Mutating a minibinder against YajC

A phenylalanine on a helix of the target, preprotein translocase subunit YajC from Bacteroidota, sits in an aromatic patch where the tail of a 63-residue minibinder comes to rest.

Target sequence: MKNLLLLLFILFLSFKTFAQQTDQEGIKQTINTLFDAMRKGDSTLLRSTFAKDIVFQSIANKKNGSVALVTENANDFIKQIGTPHKEVYDEQIVYSDIKIDGDLASVWAPYKFYLGKTFSHCGVDVFQLLKNKDGWKIIYIVDTRRKDNCI

Starting binder sequence: NEEEDEEEVRRMKEIFLILRQILDEYIEENKDELSEEEVQELYRALIEYVSSLSDYDFYPPPF

The predicted pose of the binder on its target:
Amino acid sequence: MKNLLLLLFILFLSFKTFAQQTDQEGIKQTINTLFDAMRKGDSTLLRSTFAKDIVFQSIANKKNGSVALVTENANDFIKQIGTPHKEVYDEQIVYSDIKIDGDLASVWAPYKFYLGKTFSHCGVDVFQLLKNKDGWKIIYIVDTRRKDNCI
Amino acid sequence: NEEEDEEEVRRMKEIFLILRQILDEYIEENKDELSEEEVQELYRALIEYVSSLSDYDFYPPPF
């Protein structure tokens, strides 16, 4: 009796651990697919990573040192990715932090952006994701941008 | 205000995209005569030029 209850409890703990790793892998897969779609210029693949009502924002810096919050149009972003261009849109990230609460995830990802082989800028991408019947989808992106002090 | 900031950032992107298309055609027509380093210098010069047209630091799309 005791040995069976202990075995069932251990199996229960193992199942919870496996489910958590699966979510982290799914979150990374969605974000990696976003950047793979950017590199390929594949607007259909890119759109598949977004929730319908995704919010895009960036922190824009003025030369006088002040900042503004700029809201981007997600459909314009998708269109730009799919518009022919010579140099590859190459954004390279590091997963510094992934927080998961059920069907919600938050990701902190330092990045470097290259236009082909030309370094453009770096900063941090912040993602919010929702897990629905179709998997993890991005519901919010905001970034910072700078040319120096890359992480 | 946010509407003016958003419009200025969008205008800078539009200018960049037009000039980038012209630059891409030039690079393609002269690719046997341009080094990789020279191509990178041309893109950096384009980014710097577009940045000079506004009070904002310019970062090329797609964002």

That residue is target Phe77. Around it, the site also offers lysine-rich stretches that meet the binder's two helices and the loop forming its tail. Each mutant is made from and compared with the parent, the best design so far. All structures and binding effects here come from computation, and only experiments could confirm them.

1. Q: What does reversing a charge with Lys13Glu do in the binder's first helix? A: Predicted binding is essentially unchanged. A salt bridge to target Glu72 gives way to two neighbouring negative charges. Binder Tyr43 and Phe63 pick up packing elsewhere, which may compensate, or the bridge may simply contribute little.

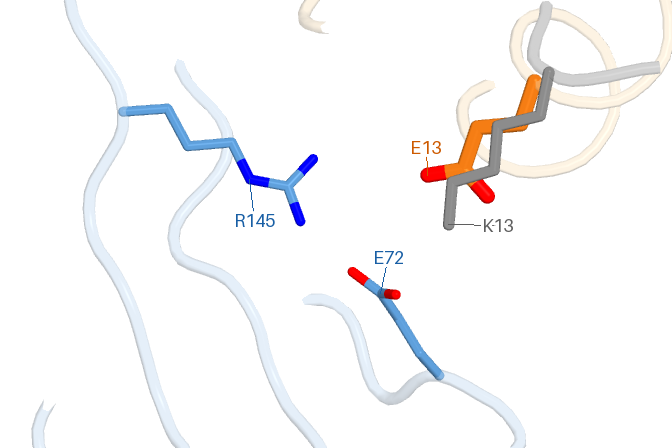
Lys13Glu is shown near target Glu72 and Arg145, with the old side chain gray, the new one orange and target residues blue. In every panel, a dashed line is a polar contact in that particular model; the discussion ignores those that don't recur across predictions.

2. Q: Does lengthening an acid on the same helix, Asp24Glu, matter? A: There is no appreciable predicted change. Either acid lies against target Lys86 and hydrogen-bonds to its backbone, so the extra methylene seems easily accommodated.

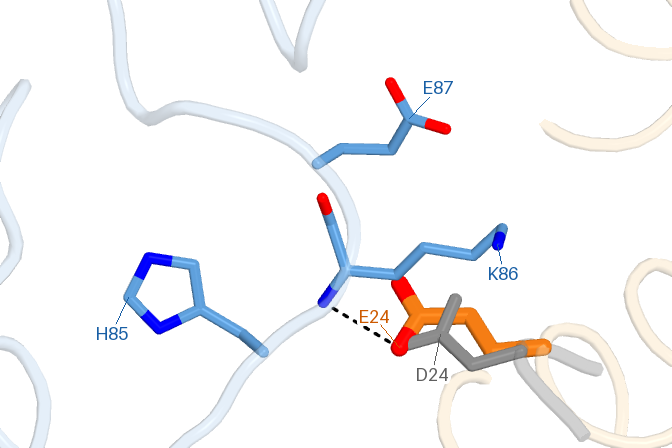
Asp24Glu is shown with target His85, Lys86 and Glu87.

3. Q: How does Phe63Arg fare at the tip of the tail? A: It comes out level with the parent. The ring's contacts with target Phe56 and Phe77 are exchanged for packing against Met38 and Phe113 and salt bridges to Glu91, Asp125 and Asp143. The cost of stripping water from a charge, close to positive target Arg145, may cancel those bridges.

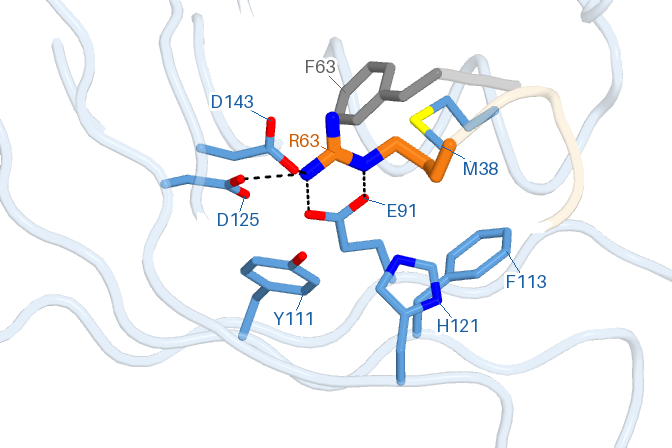
Phe63Arg is shown among target Met38, Glu91, Phe113, Asp125 and Asp143.

4. Q: What follows when Tyr59Phe removes a hydroxyl from the tail? A: Neither a gain nor a loss is predicted. Both rings rest against target His121, Arg145, Arg146 and Lys147, suggesting that the hydroxyl is dispensable.

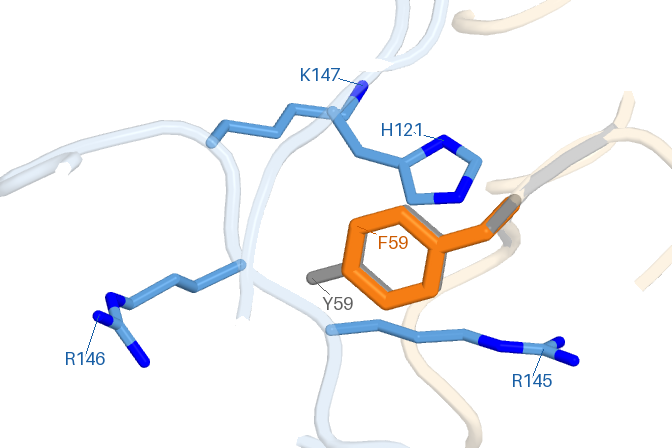
Tyr59Phe appears beside target His121, Arg145, Arg146 and Lys147.

5. Q: What about Tyr56Val, earlier in that loop? A: Predicted binding holds steady. Tyrosine touches target Ala60 and Lys62, whereas the smaller valine keeps only Lys62. An aromatic ring appears unnecessary here.

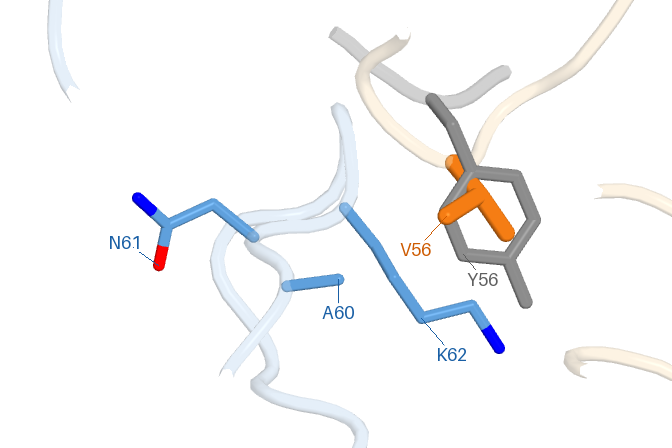
Tyr56Val is shown with target Ala60, Asn61 and Lys62.

6. Q: How does the design respond to Ser52Gln in its second helix? A: The prediction hardly moves. Serine only grazes target Lys63, and glutamine does no more despite its longer reach.

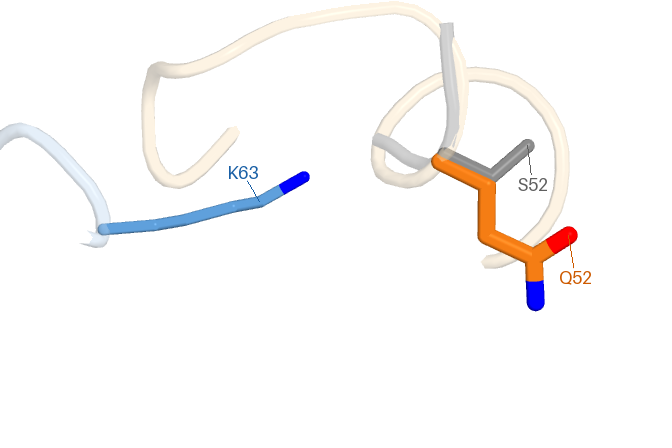
Ser52Gln is shown near target Lys63.

7. Q: What comes of shortening a first-helix side chain with Arg20Asn? A: The result is a predicted tie. Arginine's hydrogen bond to target Tyr89 disappears, and asparagine merely brushes His85. That bond may be worth little, as is common when water can substitute for a polar partner.

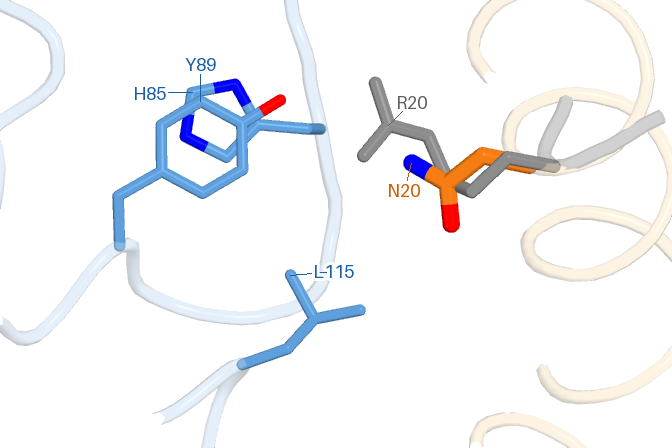
Arg20Asn appears with target His85, Tyr89 and Leu115.

8. Q: What does Glu6Met/Ser51Glu/Pro60Asn do across both helices and the tail? A: It brings no net predicted change. Met6 still touches target Thr71 but gives up the hydrogen bond there and the Val70 contact. Glu51 adds a salt bridge to target Lys147, while Asn60 hydrogen-bonds to target Ser120 and, through its backbone, Arg145. Binder Tyr59 loses some packing. The individual effects cannot be separated.

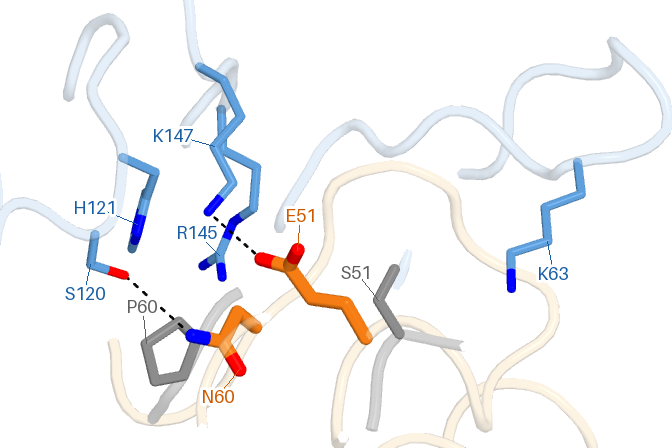
Ser51Glu/Pro60Asn is shown with target Lys63, Ser120, His121, Arg145 and Lys147.

9. Q: Does a longer hydrophobic side chain on the first helix, Val9Met, make a difference? A: None of note is predicted. Methionine leans on target Val70 just as valine does, finding no additional partner.

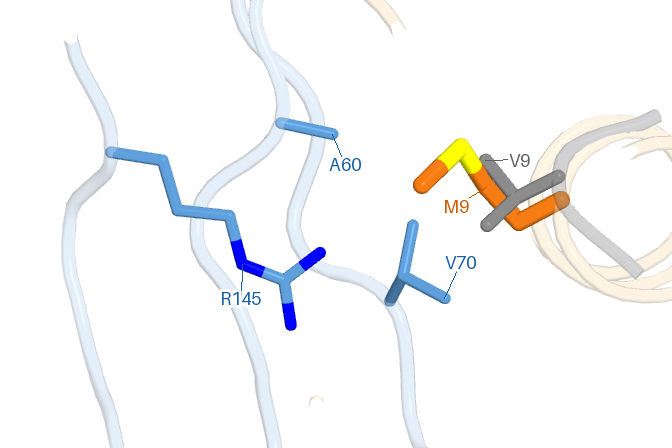
Val9Met is shown near target Ala60, Val70 and Arg145.

10. Q: What happens when Asp57Phe puts another ring in the tail? A: The mutation is predicted to be neutral, and the starting design remains the parent. The backbone hydrogen bond to target Asn61 persists, and the ring adds contacts with Asn61, Lys62 and Lys63. These flexible, polar residues probably offer little hydrophobic reward.

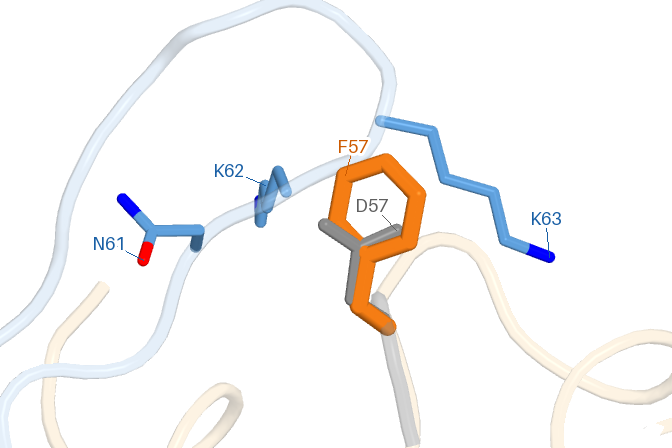
Asp57Phe appears alongside target Asn61, Lys62 and Lys63.

11. Q: How does replacing a tail proline, Pro61Val, turn out? A: It gives a large predicted gain and becomes the parent. Proline only skims target Gln80, Tyr89 and Phe113. Valine nestles against Phe77, Tyr89 and Phe113, and its backbone hydrogen-bonds to target Arg145. A branched nonpolar group suits those rings, and releasing proline's backbone constraint may help the tail settle. Elsewhere, binder Phe16 reaches target Leu115, although binder Asp57 loses its backbone bond to target Asn61.

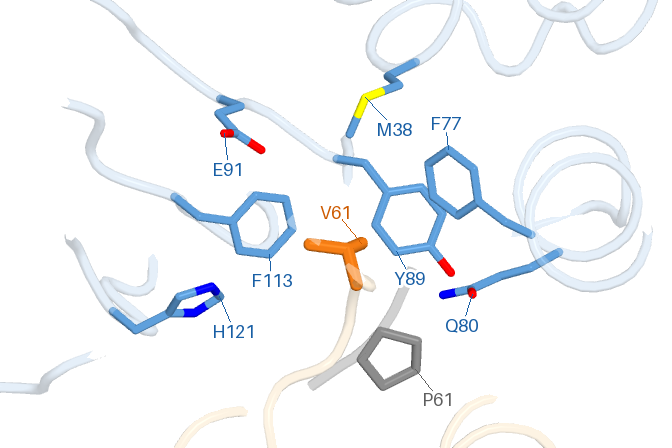
Pro61Val is shown among target Phe77, Gln80, Tyr89 and Phe113.

12. Q: What is the effect of Glu6Lys near the start of the first helix? A: A predicted loss follows, so glutamate stays. Glutamate touches target Thr71 and hydrogen-bonds to its backbone, while lysine makes only glancing contact. Lost packing, the lost bond or the reversed charge could each contribute.

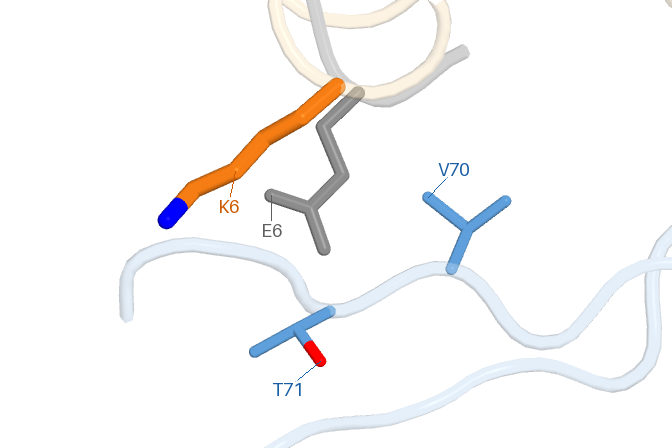
Glu6Lys is shown beside target Val70 and Thr71.

13. Q: Where does Tyr43Glu, on the second helix, leave the design? A: The predicted loss is large, and the mutant is dropped. Tyrosine lies across target Glu87, Leu115 and Thr118. The mutant cannot be placed reliably on the target, so its contacts are unknown. Plausibly, it suffers from removing a broad packing surface and bringing an acid toward Glu87.

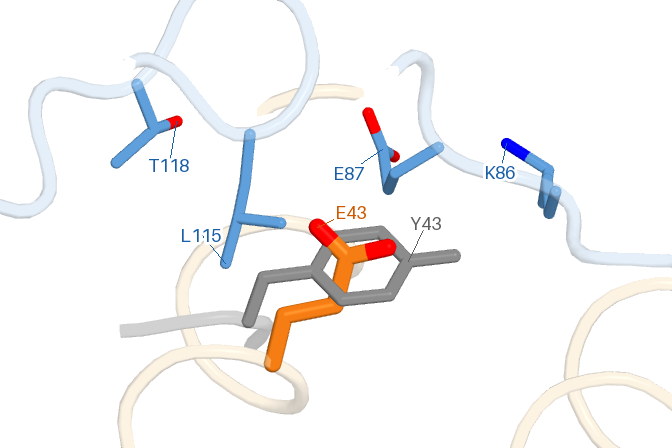
Tyr43Glu appears with target Lys86, Glu87, Leu115 and Thr118.

14. Q: What does Tyr56Ile do in the tail? A: This is a predicted gain, and it is carried forward. In this parent, tyrosine touches target Ala60, Lys62 and Val70, while isoleucine retains only Lys62, so the local contacts do not explain the result. Adjustments elsewhere may: binder Asp57 recovers its backbone bond to target Asn61, binder Glu6 regains target Val70, and binder Glu36 forms a salt bridge with target Lys117. Valine is neutral here in the earlier parent, so either isoleucine's extra carbon or the presence of Val61 could matter.

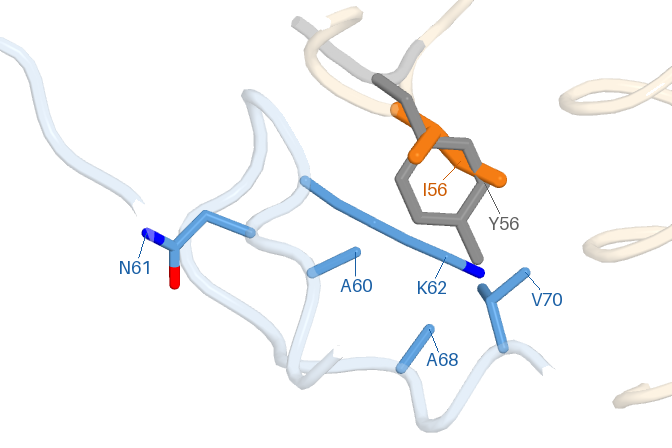
Tyr56Ile is shown with target Ala60, Asn61, Lys62, Ala68 and Val70.

15. Q: How does Lys13Arg/Arg20Gln/Ile47Phe, spanning both helices, compare? A: Together the mutations yield a predicted gain, and all three enter the parent. Arg13 keeps the salt bridge to target Glu72 but drops a hydrogen bond to Gln80. Gln20 preserves the bond to target Tyr89 and packs against that ring instead of His85. Phe47 covers target Leu115, Thr118 and Ser120, a surface isoleucine scarcely reaches. Filling that space is a plausible benefit, but no mutant tests it alone.

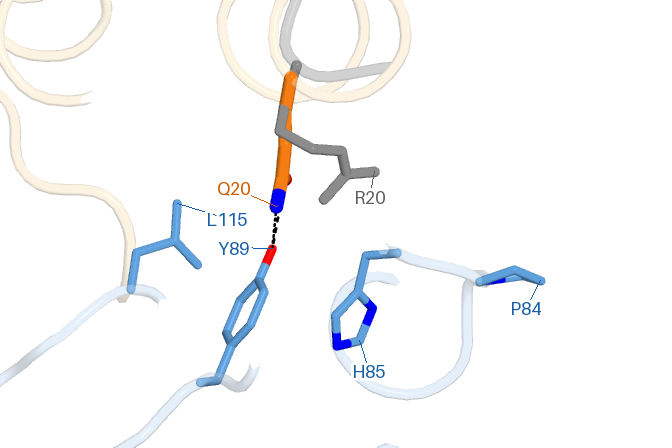
Arg20Gln is shown near target Pro84, His85, Tyr89 and Leu115.

16. Q: Does Asp55Tyr, near the base of the tail, alter the picture? A: Predicted binding stays much the same, and the parent is kept. Both residues touch target Lys62 and pair backbone to backbone with Lys63. Aspartate's additional side-chain bond to Lys63 is lost, apparently at little cost.

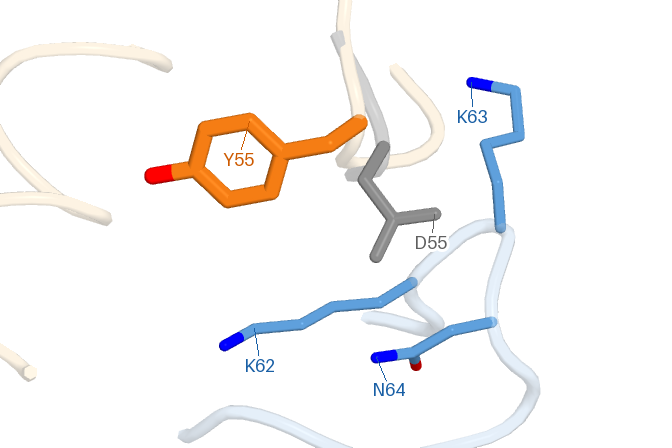
Asp55Tyr appears beside target Lys62, Lys63 and Asn64.

17. Q: What results from Glu6Val on the first helix? A: No real change is predicted, so the parent stands. Valine loses the hydrogen bonds to target Thr71 but still packs against Val70 and Thr71. This suggests that lysine's trouble at this position lies in poor packing or positive charge more than in missing hydrogen bonds.

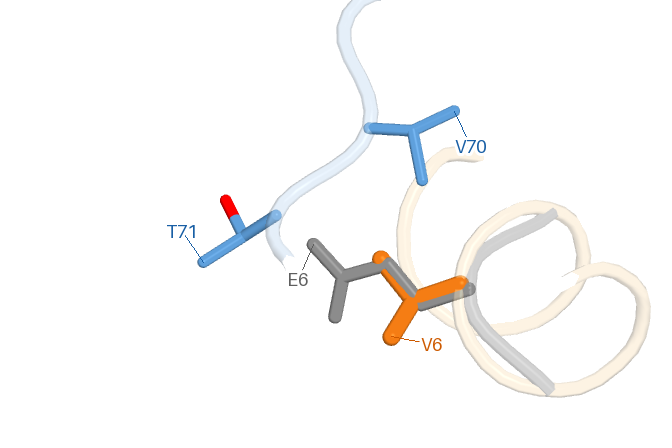
Glu6Val is shown with target Val70 and Thr71.

The best design overall is mutant 15, which carries Lys13Arg/Arg20Gln/Ile47Phe/Tyr56Ile/Pro61Val. It shows a large predicted gain over the start, and its interface is modelled with confidence.

Final binder sequence: NEEEDEEEVRRMREIFLILQQILDEYIEENKDELSEEEVQELYRALFEYVSSLSDIDFYPVPF

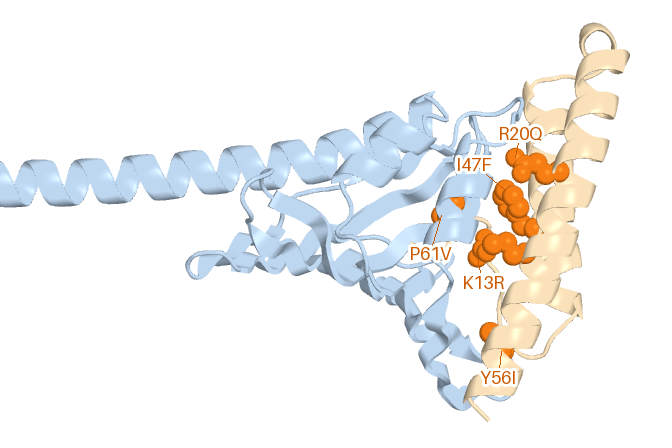
The final complex shows the target in pale blue and the binder in pale orange, with side chains that differ from the start as orange spheres.

For this target, the predictions favor nonpolar packing in two places. In the binder's tail, they favor valine over proline at 61, against target Phe77, Tyr89 and Phe113, with binder Pro62 and Phe63 covering the neighbouring hydrophobic surface. On the second helix, they favor keeping the aromatic Tyr43 over target Leu115 and Thr118. Binder Phe47 extends that patch, though it is supported only in combination with Arg13 and Gln20.

Around these anchors, the predictions favor isoleucine at binder position 56, in a loop whose backbone pairs with target Asn61 and Lys63, and a side chain at position 6 that stays against target Thr71. They argue against glutamate at 43 and lysine at 6. Extra salt bridges, or new rings laid along the target's polar Asn61 to Lys63 stretch, bring no predicted gain in themselves.